The target is the acyl carrier protein AcpXL from Neorickettsia.

Target sequence: MGATQEKLRKIVLEHTVKVSVMGALNLSDEKYDEIKLETDLSSELGIDSLDAAEIIMRVEEDHDLEEIPEDYARKANTVKHIYDYLLEHCTKPLDKLVDFTKKDVLFNKFLASVAVSFNCELANLEAVSSMSDLVSVLISASAK

Starting antibody Fv, with heavy and light chains each numbered sequentially: VH: QVQLVQSGGGLVKPGGSLRLSCAASGFTFSKSRMSWIRQAPGKGLEWVSDINSDGSTTEYADFVKGRLTISRDNVKNSMYLHMNSLRVEDTAVYYCARNGIFDEVWGQGTLVTVSA VL: EIVMTQSPGTLSLSPGETATLSCRASQMIRKALLAWYQQRRGQAPRLLIYGARFRATDTPDRFRGSGSGTDFILTISRLEPEDFAVYYCQYYSSGSKTFGQGTKLEIK

Structure prediction before any mutation:
Amino acid sequence: MGATQEKLRKIVLEHTVKVSVMGALNLSDEKYDEIKLETDLSSELGIDSLDAAEIIMRVEEDHDLEEIPEDYARKANTVKHIYDYLLEHCTKPLDKLVDFTKKDVLFNKFLASVAVSFNCELANLEAVSSMSDLVSVLISASAK
Amino acid sequence: QVQLVQSGGGLVKPGGSLRLSCAASGFTFSKSRMSWIRQAPGKGLEWVSDINSDGSTTEYADFVKGRLTISRDNVKNSMYLHMNSLRVEDTAVYYCARNGIFDEVWGQGTLVTVSA
Amino acid sequence: EIVMTQSPGTLSLSPGETATLSCRASQMIRKALLAWYQQRRGQAPRLLIYGARFRATDTPDRFRGSGSGTDFILTISRLEPEDFAVYYCQYYSSGSKTFGQGTKLEIK
């Protein structure tokens, strides 16, 4: 995996873990920017045991994971703990993690995150229709 | 130390009223969801009601039929169960509980006896 | 309305043995919404297992939850004297909670 694809994978998984957490908690799209990797699930999002189980199972489902080991799940106090697990264990291809046919609010948040991370203009990413197109645009931008 | 201390129970005649209290200490009460659960003598657990952290959302078991009302006072760190039109079948130990991810906290229980 | 049915009603075992307690839902439920509680004689209940398989704080590792759909199991390995208590499963649905009727685990 090239340097551009590895950097993009980190951005994709940061996006998808946020989406999984929001989906499990039924949060509105406007909450996306309020959720950070350092966000503490208990003290900042106020989750109870029902919410914790829903989050873990939603993450497993959205990322095609086998059951996350209980020892790890019990220690996952922040969004980052879940993200780090995904970095190590998620093998789902990037083009299956982001749906380029849905140009909704969350998709646009994803593109904005990519633009910021790669120091490129969001307008240059808005026409991209697939993950492979995105990678190609980002590789070309880095070469210049 | 985390505690829930209950009060307000006792003996009451059918049709009567009581207010159960649950005083919290050792945690941030205003950020916690709270529950009432009851247990009739020699019987199992029965959920009564839930209240969210700011009191904007309450849920009740079907048997309540508007006779029991949950409320909270986040200034006094207290939750209440307002009991009206009490029936003999409402006789039970009533527990307050804080819902938590990894460590629920339960009060000691308060006996309510409804008897003619 | 979903009914949670526990079996057996009473289970008589000796310390060191393994207990298997069943909880059956009247229709399929999401396992994320299934919990187990322990109540020792004269005490308030405590949460043991949430999400069908996750141990709550201070729950010993001899307690294991499993199951999905309509059938859920609590397994208690290497029974200790303090484990002889009543166990309840609980299901959360549409903002309400339903307890099973309980299984009493008693010393043989």

Nothing here is measured in a lab: the structures are computed, and each effect is judged by how a structure prediction model scores the interface.

Round 1. What does the swap heavy Arg33Tyr do to the starting design?

Prediction: The modelled interaction gets weaker. Heavy Arg33, in CDR-H1, forms a salt bridge with target Asp48, and with tyrosine there the model cannot place the antibody with confidence. Losing the positive charge opposite an acid is the likely cause. The starting sequence remains the working design.

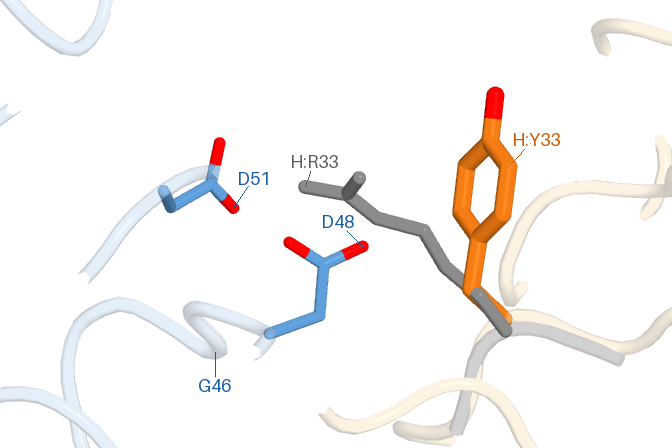
Heavy Arg33Tyr laid onto the earlier pose, with the old side chain in gray, the new one in orange, and target Gly46, Asp48 and Asp51 in blue. These views use one predicted model apiece and draw its polar contacts as dashes; the description keeps to bonds found in a majority of the models.

Round 2. How about heavy Asn99His, in CDR-H3?

Prediction: This swap is predicted to strengthen binding. The asparagine has no consistent partner, whereas histidine rests against target Asp48, perhaps because its ring reaches farther. Elsewhere, heavy Lys31 gains a hydrogen bond to the backbone of target Ser43, and heavy Phe102 settles against target Arg74. The working design takes on heavy His99.

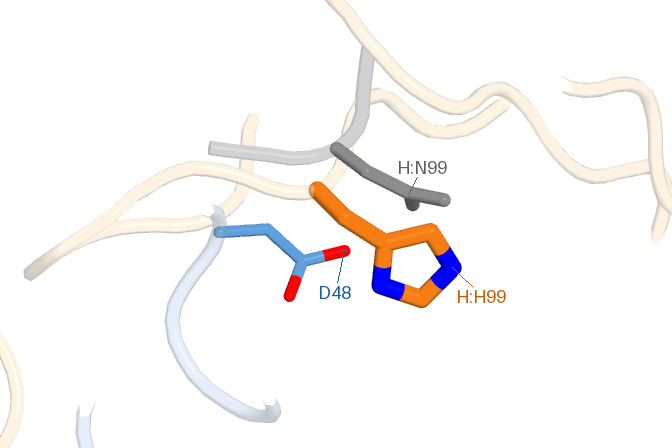
Heavy Asn99His beside target Asp48.

Round 3. What happens with light Arg53His, in CDR-L2?

Prediction: It comes out far behind the working design. Light Arg53 forms salt bridges with target Glu60 and Glu67, lies along the latter, and hydrogen-bonds to the backbone of target Ile68. The histidine variant has no reliable docked position. Short and mostly neutral, histidine probably lacks both the reach and the charge for this acidic patch, so arginine stays.

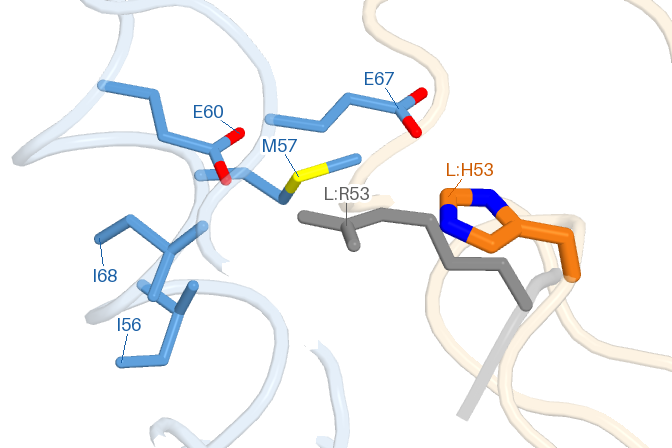
Light Arg53His with target Ile56, Met57, Glu60, Glu67 and Ile68.

Round 4. How does light Arg30Thr/Ala56Leu fare?

Prediction: The pair is predicted to impair binding severely and is dropped. In CDR-L1, light Arg30 loses its salt bridge to target Glu54. In CDR-L2, light Ala56 only grazes target Arg74 to begin with. Neither replacement holds a contact. The backbone hydrogen bond between heavy Gly100 and target Ser49 also goes, as does the packing of heavy Phe102 against target Arg74. The lost charge is a plausible cause, though the leucine may share the blame.

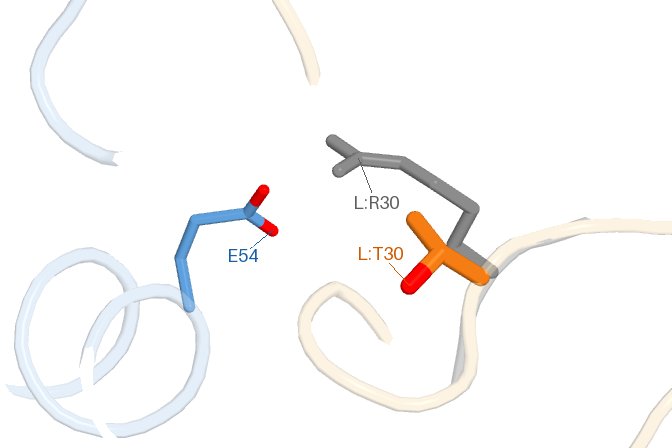
Light Arg30Thr near target Glu54.

Round 5. What comes of heavy Phe102Gln/light Arg53Trp?

Prediction: This variant is far inferior by the score and is set aside. It gives up the CDR-H3 ring that meets target Arg74, along with the arginine that engages target Glu60, Glu67 and Ile68, and its placement is uncertain. Tryptophan offers bulk without charge, so the result fits round 3, although the glutamine's share is unknown.

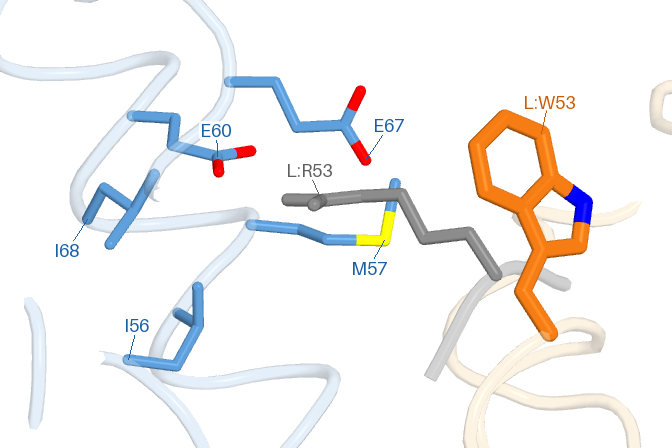
Light Arg53Trp among target Ile56, Met57, Glu60, Glu67 and Ile68.

Round 6. What about heavy Arg33Tyr/light Tyr92Met?

Prediction: The modelled interaction gets much weaker. In the working design, heavy Arg33 pairs with both target Asp48 and Asp51, while light Tyr92, in CDR-L3, leans on target Leu50. With both replaced, no dependable complex emerges. Methionine could suit a leucine neighbor in principle, but it does not rescue the swap from round 1. Neither is kept.

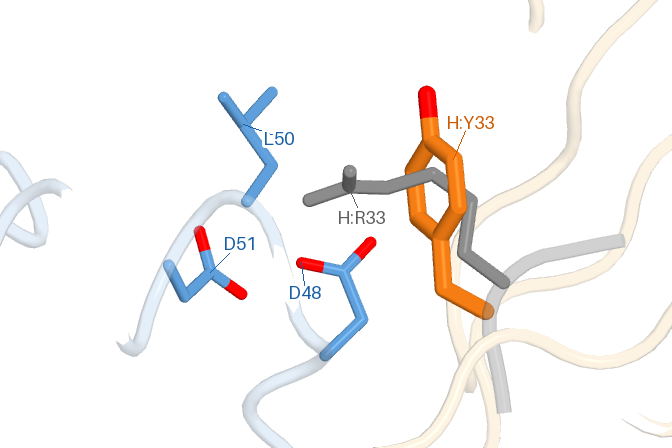
Heavy Arg33Tyr with target Asp48, Leu50 and Asp51.

Round 7. Where does heavy Arg33Asn/Gly100Gln land?

Prediction: It lands far behind, leaving the working design unchanged. Neither new residue holds on to the target, so the salt bridges to target Asp48 and Asp51 vanish along with the CDR-H3 backbone bond to target Ser49. Heavy Lys31, heavy His99 and light Ala32 lose contacts too. Glycine may be what lets the two backbones approach closely, but the missing arginine could also explain the drop.

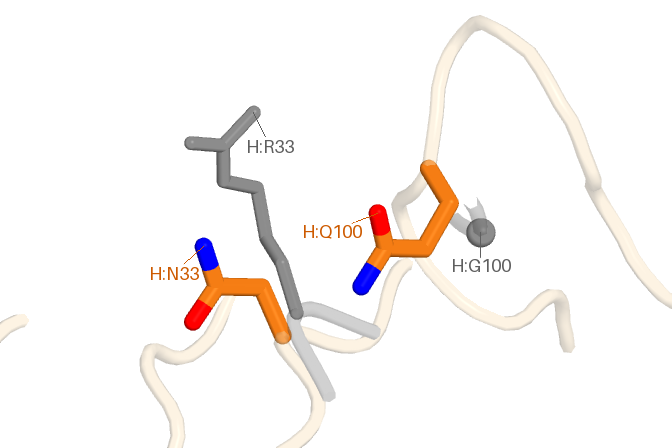
Heavy Arg33Asn/Gly100Gln, with the old binder laid onto the new pose and no target residue near enough to draw.

Round 8. What is the effect of heavy Phe102Asn/light Leu33Lys?

Prediction: Together they are predicted to improve binding. Heavy Asn102 only brushes target Ser49 and Arg74, giving up the ring's packing against the latter. Light Lys33, in CDR-L1, skims target Glu54 much as the leucine does, and light Arg30 gains contact with target Met57. These contacts hardly explain the gain, though a positive charge near an acid may help. Both swaps join the working design.

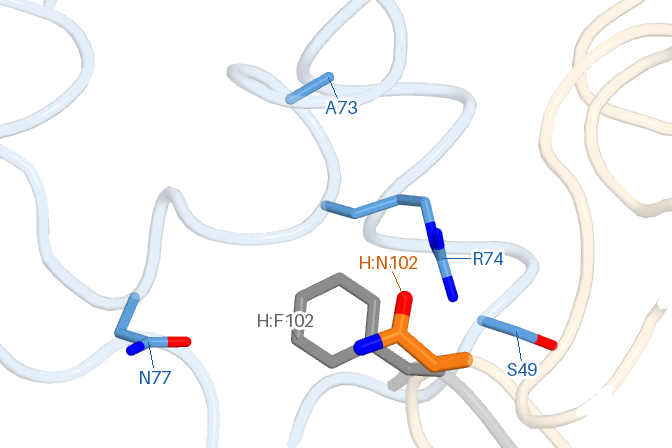
Heavy Phe102Asn with target Ser49, Ala73, Arg74 and Asn77.

Round 9. How does the model respond to light Arg53Asn/Arg55Tyr?

Prediction: Binding is predicted to weaken sharply. Besides the light Arg53 network, this removes a CDR-L2 arginine that lies against target Glu70 and forms a salt bridge with it. Light Arg55 also makes backbone hydrogen bonds with target Glu70 and Arg74, while sitting near the latter's like charge. The variant cannot be docked with confidence, suggesting that the lost attractions outweigh any relief from repulsion. Both arginines stay.

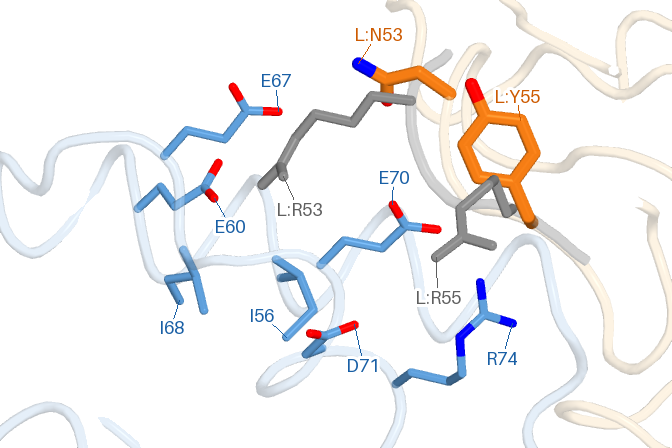
Light Arg53Asn/Arg55Tyr with target Glu60, Glu67, Ile68, Glu70 and Arg74.

Round 10. What follows from heavy Arg33Asn/His99Asn?

Prediction: By the score, it is much inferior and is not adopted. Neither asparagine engages the target steadily. The salt bridges to target Asp48 and Asp51 disappear, as do the histidine's contact with that same Asp48 and the bond from heavy Gly100 to target Ser49. Short, neutral amides appear to be poor substitutes around these aspartates.

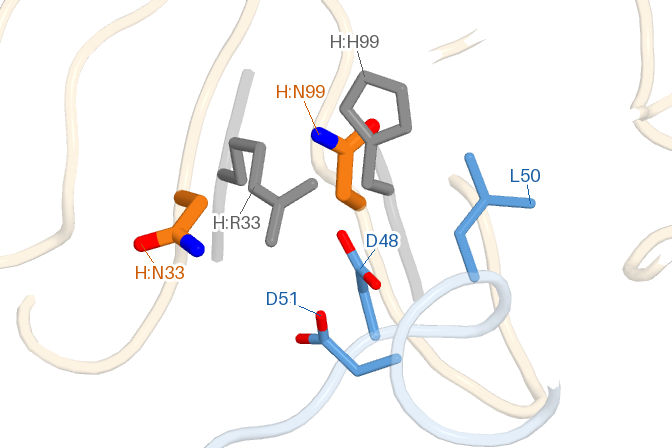
Heavy Arg33Asn/His99Asn near target Asp48, Leu50 and Asp51.

Round 11. How does heavy Arg33Leu/light Arg30Tyr compare?

Prediction: It comes out far behind and is discarded. In the working design, light Arg30 bridges to target Glu54 and Glu61 and lies against target Met57, while heavy Arg33 holds its aspartates. Neither replacement finds a lasting partner, and heavy His99, heavy Gly100 and light Phe54 also lose contacts. Nonpolar bulk seems unable to replace charge pairing, though the swaps cannot be judged separately.

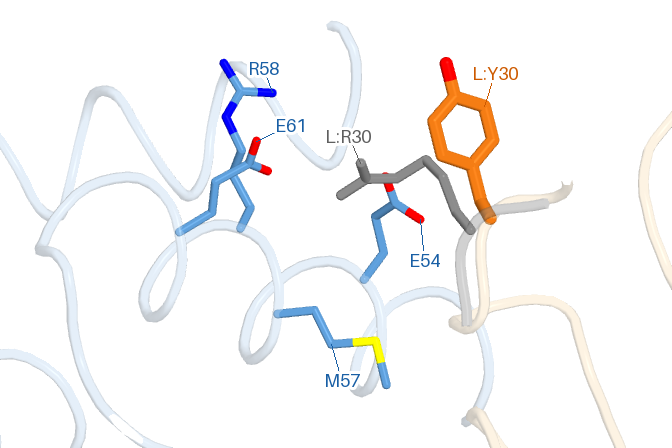
Light Arg30Tyr with target Glu54, Met57, Arg58 and Glu61.

Round 12. What does heavy Arg33Met/light Ala32Leu bring?

Prediction: The modelled interaction gets far weaker. Methionine is long and flexible but uncharged, and makes no stable contact. In CDR-L1, light Leu32 keeps the alanine's contacts with target Glu54 and Met57 but trades target Ala53 for Leu50. The antibody shifts, possibly to fit the larger side chain. Heavy Ile101 moves from target Ile47 to Ser49 and Leu50, and heavy Asn102 hydrogen-bonds to target Ser49, while heavy His99 and Gly100 lose their partners. The working design stands.

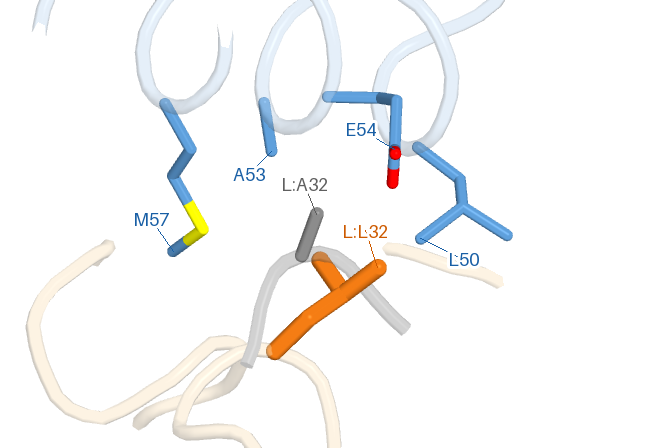
Light Ala32Leu with target Leu50, Ala53, Glu54 and Met57.

Round 13. What happens with heavy Ile101Tyr/light Tyr50Met?

Prediction: The pair is predicted to impair binding. Heavy Ile101, in CDR-H3, sits against target Ser42, Ile47 and Asp48. Tyrosine exchanges the last for target Ala52 and adds a hydrogen bond to the backbone of target Ala73. In the framework, light Met50 preserves the contact with target Ser49. Light Phe54 gains target Met57, but light Ala32 loses target Ala53 and light Arg30 loses target Met57. These mixed changes point to no clear cause, and neither swap is kept.

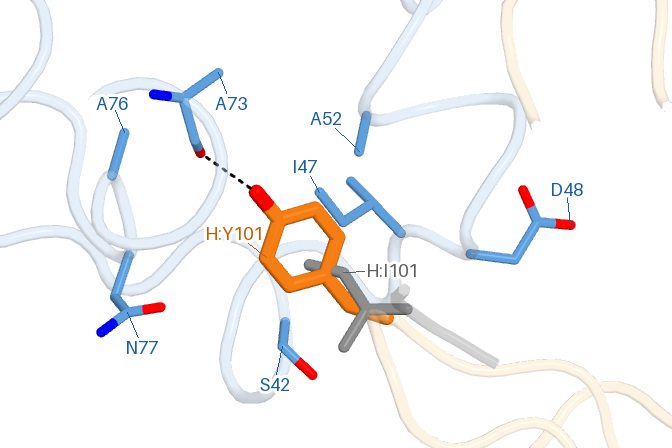
Heavy Ile101Tyr with target Ser42, Ile47, Asp48, Ala52 and Ala73.

Round 14. How does heavy Ile101Phe/light Lys31Ala fare?

Prediction: It is superior by the score, and both swaps are kept. Phenylalanine nestles against target Ser42, Ile47 and Ala52, giving up target Asp48. In CDR-L1, alanine forfeits the lysine's salt bridge to target Glu67 and most of its contact with target Met57. Light Arg55 gains packing against target Arg74, while heavy Arg33 loses target Asp51. A nonpolar ring may suit this largely hydrophobic spot, but different partner swaps prevent a clean comparison with tyrosine.

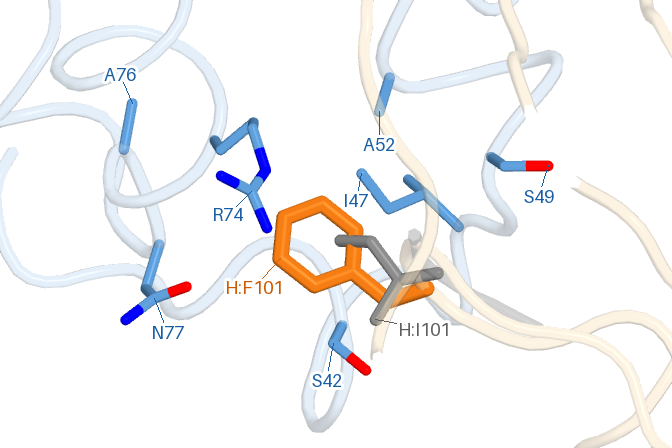
Heavy Ile101Phe with target Ser42, Ile47, Ser49, Ala52 and Arg74.

This working design is the best overall, far ahead of the start in the prediction and with a confidently modelled interface. It carries heavy Asn99His/Ile101Phe/Phe102Asn and light Lys31Ala/Leu33Lys.

Final sequence: VH: QVQLVQSGGGLVKPGGSLRLSCAASGFTFSKSRMSWIRQAPGKGLEWVSDINSDGSTTEYADFVKGRLTISRDNVKNSMYLHMNSLRVEDTAVYYCARHGFNDEVWGQGTLVTVSA VL: EIVMTQSPGTLSLSPGETATLSCRASQMIRAAKLAWYQQRRGQAPRLLIYGARFRATDTPDRFRGSGSGTDFILTISRLEPEDFAVYYCQYYSSGSKTFGQGTKLEIK

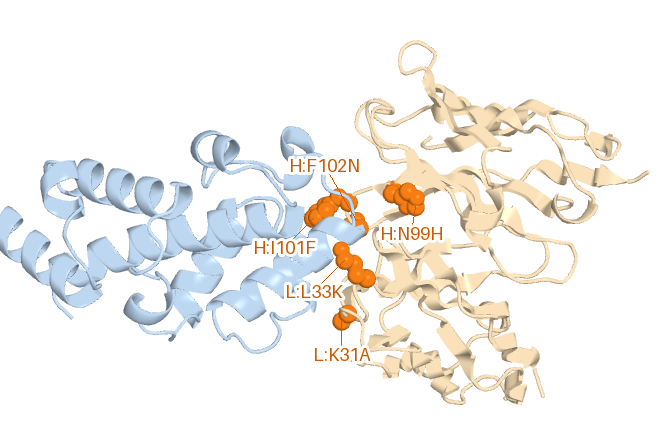
The whole final complex, with the target in pale blue, the binder in pale orange, and side chains that differ from the start as orange spheres.

Against AcpXL, the predictions favor long, positively charged side chains facing the target's acids. Single swaps support heavy Arg33 at target Asp48 and light Arg53 at target Glu60 and Glu67. Paired swaps suggest the same for light Arg30 at target Glu54 and Glu61, and light Arg55 at target Glu70. Light Lys33 also bridges to target Glu54 in the final model. Not every salt bridge is needed, since the best design does without light Lys31.

Between the charges, the predictions favor close packing: histidine at heavy 99 against target Asp48, glycine at heavy 100 beside the backbone of target Ser49, and probably a nonpolar ring at heavy 101. Small light Ala32 and aromatic light Tyr50, Phe54 and Tyr92 cover the target helix running from Ser49 through Met57. Added bulk at heavy 100 or light 32 deserves caution, though neither is tested alone. Above all, avoid neutral replacements for the interface arginines: every variant carrying one comes out behind in the prediction.